Interviewer: The target is an ABM domain-containing protein from Terriglobales, possibly just one domain of it, and we start from a nanobody. What surface does the binder cover?

Target: MFVLHVELKVKTGLQQALENTYREVFVPAISPQPGFQSANLLRPVEDGADYRLTLVFDNQSLQQAWVATDVHQQVWPQVESQCVGFSAIGYNTV

Starting nanobody: QVQLVESGGGLVQAGGSLRLSCAASGSISKFPMTGWYRQAPGKQRELVAAIFSPGTIIYADSVKGRFTLSRDNAKNTVYLQMNSLKPEDTAVYYCNVYDDEPYWGQGTQVTVSS

Here is the predicted structure of the unmutated complex.
């Protein structure tokens, strides 16, 4: 499987808004996508640390196809606007 | 468990219009996402239009300005008004809702003749 880890540097005071956007917009949008397996949004235990979004797809090509969709291009900015920055690293499971 | 029943598909000439309906077994206003996908033969299913909570509507670029998504909460029904239809709109159209997981109707065929 392909696993994407996205570190999210959430804007101060927008933590609950990010969690709401994840549940109400992002998850509904990604859930019917070909090859999508799971998503988790991880809230840090330590105050001030980054959130982590973990996405699992059957393979990297299907994750890249998701990013190229019209729905992703309209949904991701809603997540991104609640962050000061983000970074992503991909992994393959062994 | 959500049940979805689509209707309103059929054969229409290019430039014509159709209105698709999807009746849901639950309260449609409570779903985080409700909309339409379509699949042409040999192609992947693609989003056509969707309403997301709290009210954002998204359209595929290929249908923007021609298709209109609306809903009637009293009837638990979502509508897709399709105007200026083109042969490339030919597909099976699926009603879709999200409620902890995605649910799909059985689909309704739309065929646009040139």
């Amino acid at each position: 499987m392909f696993v994407l880890h996205v570190e999210l540097k959430v804007k101060t005071g927008l933590q609950q808004a990010l969690e709401n956007t994840y549940r109400e917009v992002f998850v509904p949008a990604i859930s019917p996508q070909p090859g999508f397996q799971s998503a988790n949004l991880l809230r840090p235990v330590e105050d001030g640390a980054d959130y982590r979004l973990t996405l699992v797809f059957d393979n990297q090509s299907l994750q890249q196809a998701w990013v190229a969709t019209d729905v992703h291009q309209q949904v991701w900015p809603q997540v991104e606007s609640q962050c000061v920055g983000f970074s992503a690293i991909g992994y393959n499971t062994v | 468990q959500v049940q979805l029943v689509e209707s309103g598909g059929g054969l229409v000439q290019a430039g014509g219009s159709l209105r698709l309906s999807c009746a849901a077994s639950g309260s449609i206003s409570k779903f985080p996402m409700t909309g339409w996908y379509r699949q042409a033969p040999g192609k992947q299913r693609e989003l056509v239009a969707a309403i997301f909570s709290p009210g954002t509507i998204i359209y595929a670029d290929s249908v923007k300005g021609r298709f209109t998504l609306s809903r009637d909460n009293a009837k638990n029904t979502v509508y897709l008004q399709m105007n200026s239809l083109k042969p490339e709109d030919t597909a099976v159209y699926y009603c879709n809702v999200y409620d902890d997981e995605p649910y799909w109707g059985q689909g309704t065929q739309v065929t646009v003749s040139s």

Designer: A mostly helical patch. One stretch of the target runs from E24 through V25, P28 and S31 to the loop residues P32 and P34, and another includes D70, V71 and Q74. The binder meets them with its three CDR loops and its framework. Numbering is sequential along each chain, with no antibody scheme. All structures and outcomes here are computed, with predicted complexes judged at their interface, and nothing is measured.

Interviewer: Each mutant is compared with the incumbent, the best design so far. How does M33L in the binder's CDR1 fare?

Designer: It scores below the incumbent. M33 rests against the target's P28, but with leucine no reliable binding arrangement emerges. Both are hydrophobic, so the branched side chain may simply fit less well in this setting.

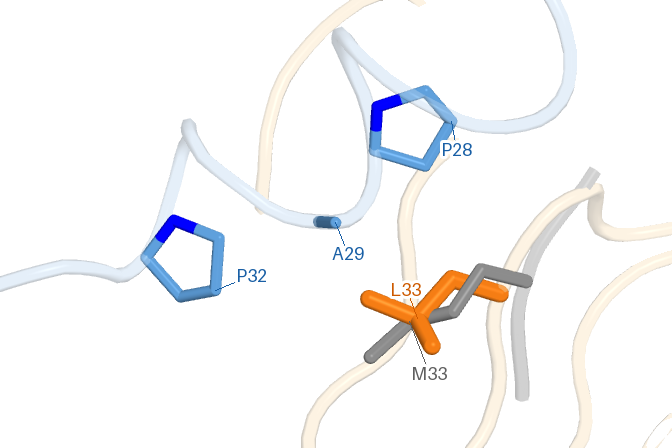
M33L beside target P28, A29 and P32, with the old side chain in gray, the new one in orange and target residues in blue. Each close-up shows one of several predicted models, with close polar atoms joined by dashes; the text counts only contacts that most of the models share.

Interviewer: What about P32Q+F52L+S53A?

Designer: That is expected to be a weaker binder, and its placement is uncertain. The binder's P32 lies against target E24, and S53 grazes E24 and V25. F52, in CDR2, covers target V25, P28 and A29. Shrinking it could cost hydrophobic packing, but three edits share the result.

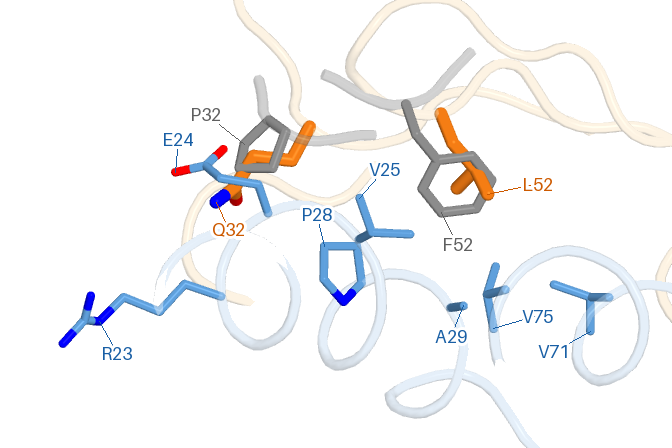
F52L and P32Q near target E24, V25, P28 and A29.

Interviewer: And Y59N, in CDR2?

Designer: It scores below the incumbent, with no dependable pose. Y59 hydrogen-bonds to target Q74 through its backbone, which asparagine could also do, so the contacts don't explain the drop.

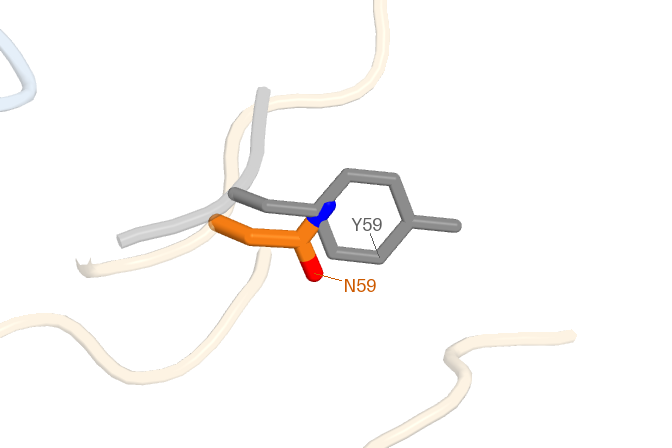
Y59N, with no target residue near enough to be drawn.

Interviewer: What does Y59K do?

Designer: It scores level with the incumbent, which stays. Lysine keeps the backbone bond to target Q74, so the aromatic ring seems dispensable, though not every replacement will do.

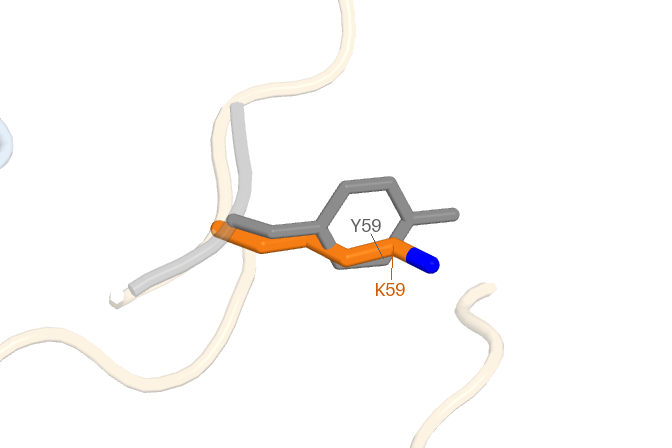
Y59K, with no target residue within drawing range.

Interviewer: How about T56P, in the same loop?

Designer: A weaker binder is expected. T56 only brushes target Q78, yet the mutant cannot be placed with confidence. Proline restricts the backbone and may distort CDR2.

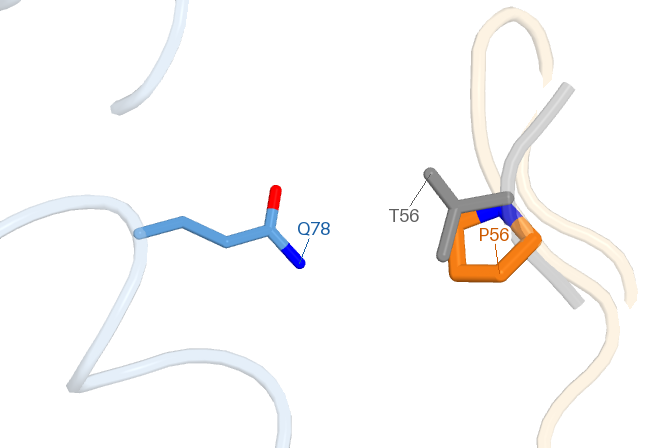
T56P beside target Q78.

Interviewer: What happens with F52W+I58Y+P102Y?

Designer: It scores far below the incumbent. Besides F52's hydrophobic patch, the edits affect I58, against target Q74, and CDR3's P102, against target S31. Three larger aromatics may crowd the interface, but the prediction is too unsure to show where.

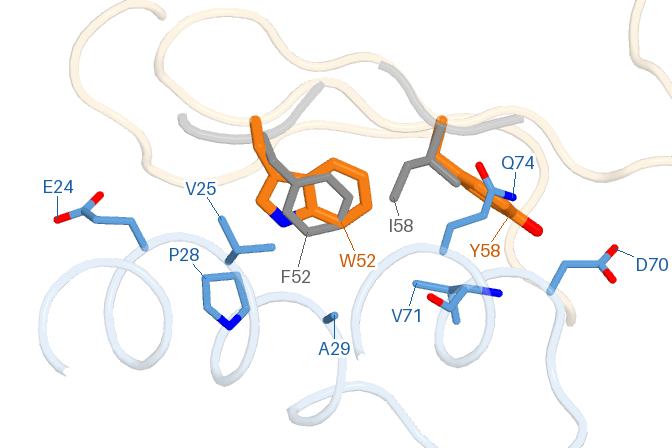
F52W and I58Y laid onto the earlier pose, near target V25, P28, A29, V71 and Q74.

Interviewer: And I58S+P102S?

Designer: This mutant is expected to be a weaker binder, with no settled pose. Small polar serines offer less surface for packing on target Q74 and S31, and either edit could be responsible.

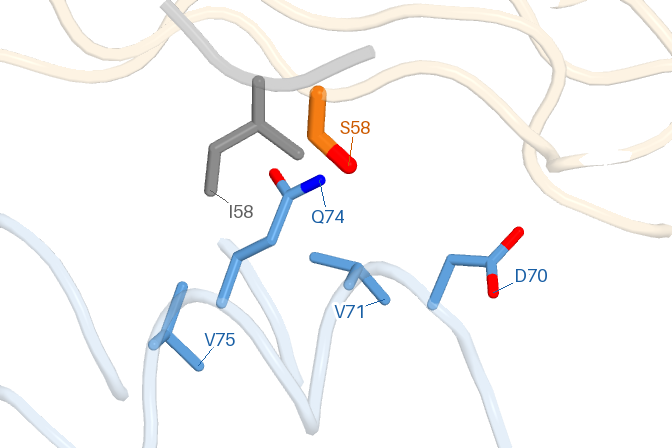
I58S near target D70, V71, Q74 and V75.

Interviewer: What comes of P32K+P54A+Y59K?

Designer: It is expected to be a much stronger binder and becomes the incumbent, with all three edits. The binder's K32 keeps the contact with target E24, adds a salt bridge to it and reaches P28. Position 54 has no steady contact before or after, and K59 retains the backbone bond. Elsewhere, I58 gains target V71 while F52 loses P28. Since Y59K alone is neutral, the charge pairing is the likeliest cause, though it is not isolated.

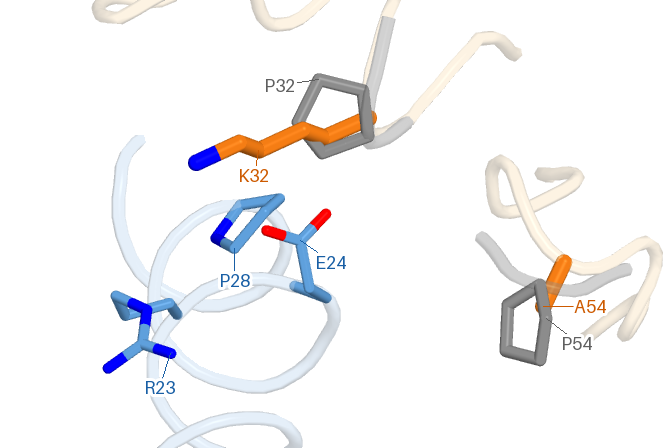
P32K and P54A with target R23, E24 and P28.

Interviewer: From there, what about F52L+S53F+I58V?

Designer: That scores far below the new incumbent and yields no trustworthy pose. F52 now rests on target V25 and A29, and I58 on V71 and Q74. Trimming both may loosen the packing, while S53F puts bulk where serine only skims target E24.

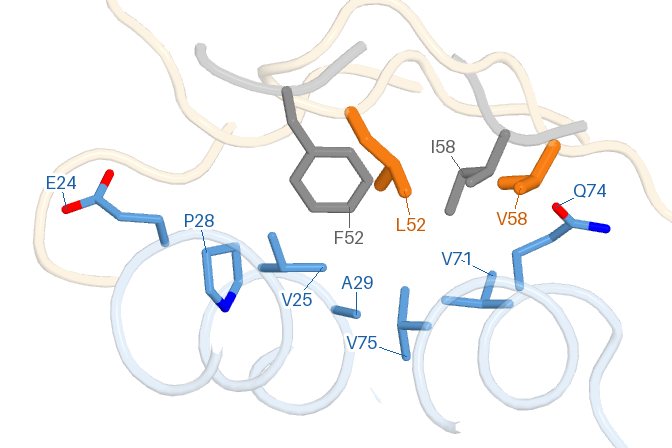
I58V and F52L near target V25, A29, V71 and Q74.

Interviewer: How does I58L+N96R+P102I do?

Designer: It scores below the incumbent, and the binder sits differently. Position 58 moves from target V71 and Q74 to A29. In CDR3, position 96 trades a faint touch on target P32 for a hydrogen bond to Q78, while position 102 loses target S31 and P32. The new bond belongs to a rearranged, less favored interface.

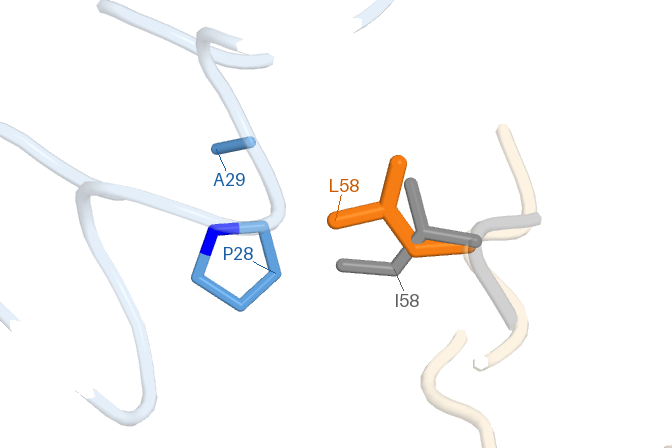
I58L near target P28 and A29, with the old binder laid onto the new pose.

Interviewer: And K32S+T56V+I58L?

Designer: Expect a much weaker binder. S32 has no salt bridge and hardly reaches target E24 or P28. L58 keeps target Q74 but loses V71. V56 now packs against target Q78 and F52 regains P28, without making up the difference. That fits an important role for K32, although the other edits may contribute.

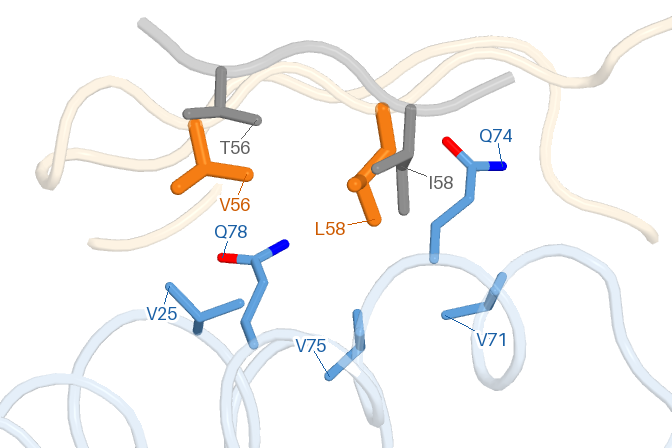
I58L and T56V near target V71, Q74, V75 and Q78.

Interviewer: What about F52Y+I58P+P102D?

Designer: It falls far below the incumbent in score, and where it binds is unresolved. The edits bring a hydroxyl to the residue covering target V25 and A29, a backbone constraint to the one on V71 and Q74, and a charge to the one on S31 and P32. Any could disturb the packing.

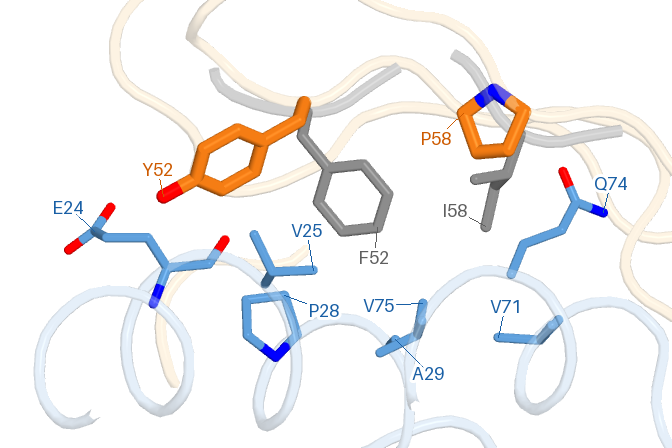
F52Y and I58P laid onto the earlier pose, near target V25, A29, V71 and Q74.

Interviewer: Where does F52L+S53Q+Y98F land?

Designer: It scores far below the incumbent, without a convincing pose. Y98, in CDR3, spans target V27, P28 and S31, and phenylalanine keeps its ring but drops the hydroxyl. With F52 shortened and S53 enlarged as well, this doesn't show that the hydroxyl matters.

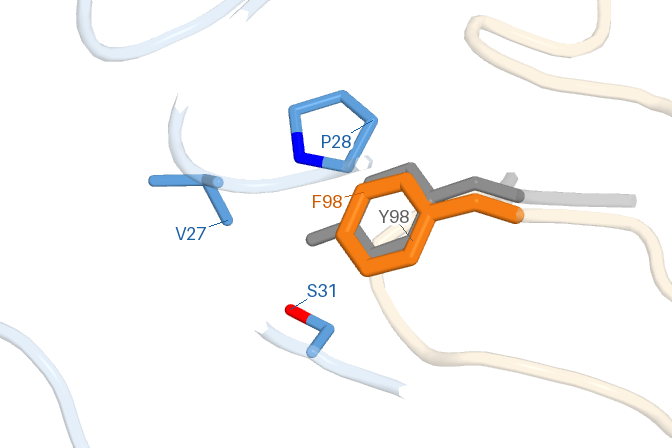
Y98F beside target V27, P28 and S31.

Interviewer: And T56D+I58V?

Designer: This is expected to be a much weaker binder, with no clear docking arrangement. Aspartate adds a charge near target Q78, and valine has less reach toward V71 and Q74. Their effects can't be separated.

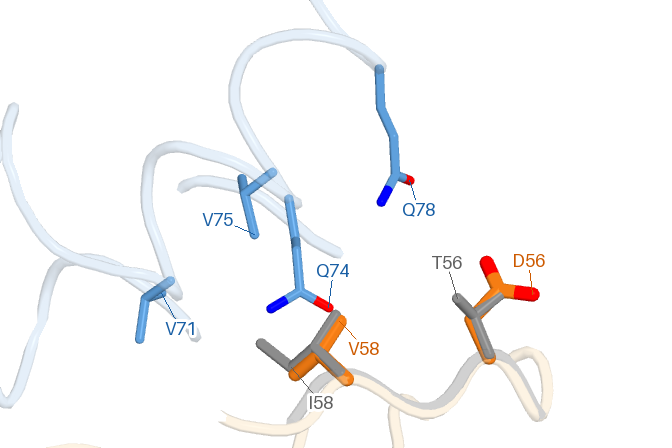
I58V and T56D laid onto the earlier pose, near target V71, Q74 and Q78.

Interviewer: What does M33L+S53K give?

Designer: It scores above the incumbent, and both edits carry forward. L33 rests on target P28 and A29, as methionine does. K53 makes no steady contact, where serine grazes target E24. F52 shifts from target A29 to V75, and I58 loses V71. Lysine might complement E24 at a distance, but the contacts offer no clear explanation. M33L alone scores below the starting design, so its effect may depend on the surrounding edits, or S53K may outweigh it.

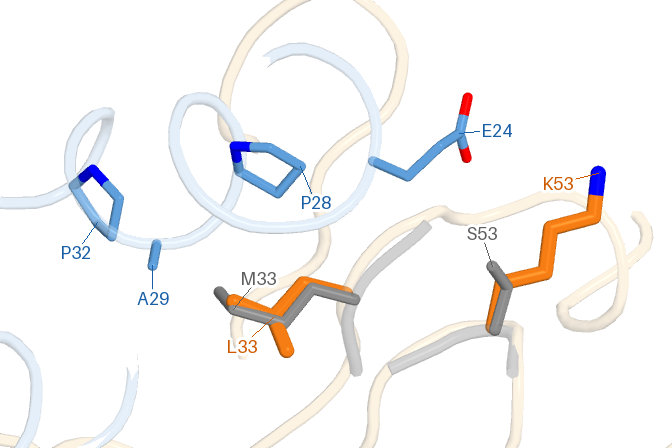
M33L and S53K with target E24, P28, A29 and P32.

Interviewer: How about N96S?

Designer: A stronger binder is expected, so this mutant takes over as the incumbent. N96 just brushes target P32, and serine has no lasting contact. The gain belongs to this single edit, yet it makes no new bond. Perhaps the smaller side chain lets its neighbors settle.

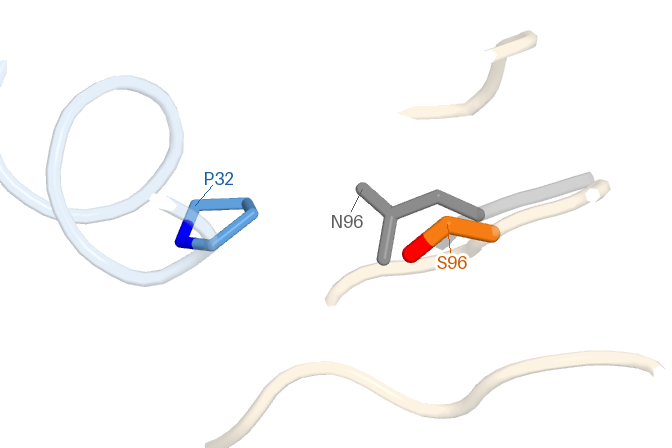
N96S beside target P32.

Interviewer: What happens with L33K+Y98N?

Designer: It scores far below the incumbent, and the pose becomes unreliable. L33 and Y98 both lie against target P28, with Y98 also covering V27 and S31. Charged and small polar replacements probably suit that largely nonpolar surface poorly.

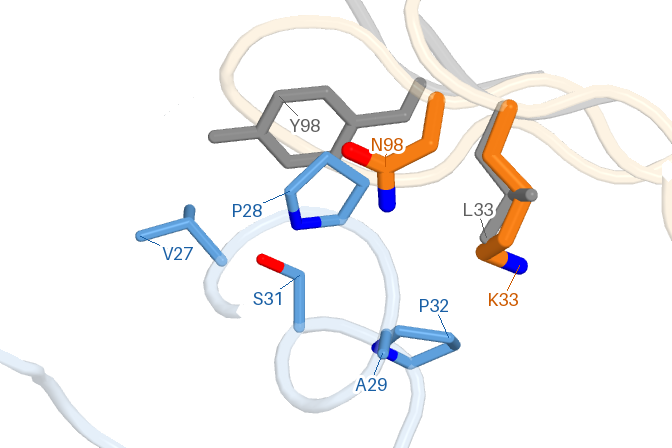
Y98N and L33K near target V27, P28, A29 and S31.

Interviewer: And Y98R+P102F?

Designer: It is expected to be a much weaker binder, and no placement is secure. Arginine replaces the ring on target V27, P28 and S31, while phenylalanine adds bulk where the binder's proline meets target S31 and P32. Either could spoil the fit.

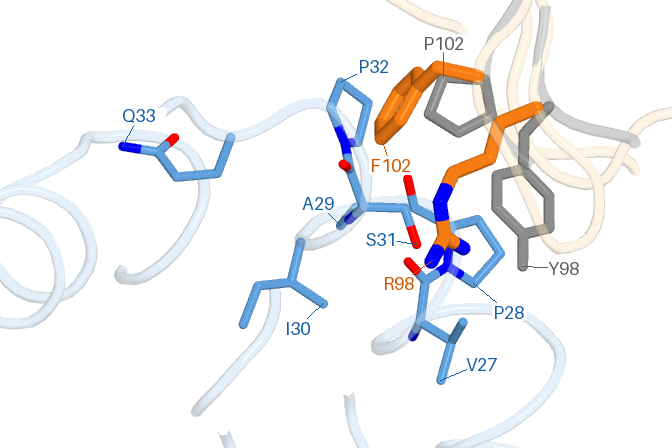
Y98R and P102F laid onto the earlier pose, near target V27, P28, S31 and P32.

Interviewer: Which design is best overall?

Designer: The one carrying P32K+M33L+S53K+P54A+Y59K+N96S. It scores far above the start, and its interface is predicted with confidence.

Final nanobody: QVQLVESGGGLVQAGGSLRLSCAASGSISKFKLTGWYRQAPGKQRELVAAIFKAGTIIKADSVKGRFTLSRDNAKNTVYLQMNSLKPEDTAVYYCSVYDDEPYWGQGTQVTVSS

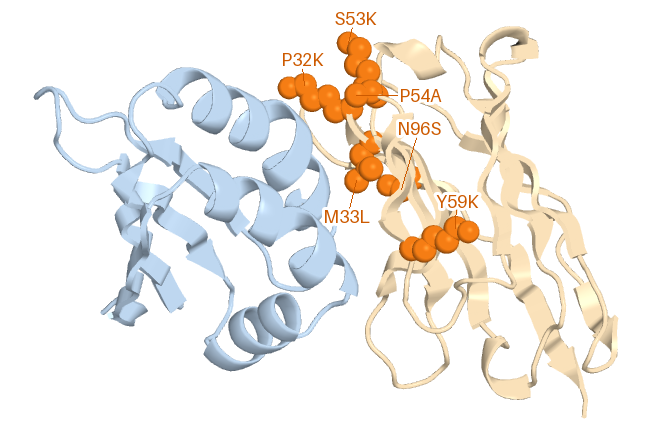
The final complex, with the target pale blue, the binder pale orange and side chains that differ from the start as orange spheres.

Interviewer: So what does this target want from a binder?

Designer: The predictions favor lysine at binder position 32, paired with target E24, next to a layer of hydrophobic packing. That layer has L33 on target P28, F52 on V25 and V75, I58 on Q74, Y98 across V27, P28 and S31, and P102 on S31 and P32. Every mutant that alters 52, 58, 98 or 102 scores below its incumbent, although always with several edits at once.

The framework contributes too, though no edit tests it. Y37 and W104 rest on target P32, and R45 bonds to that proline's backbone. Q44 meets target P34, L47 meets V71, and D61 makes a backbone bond to D70 despite their like charges.

At the binder's edges, the predictions favor serine at 96 and accept lysine at 53, alanine at 54, and lysine or tyrosine at 59. They argue against proline at 56 and asparagine at 59 and, less directly, against resizing the packing residues at 52, 58, 98 and 102 or putting charge onto the nonpolar patch around target P28.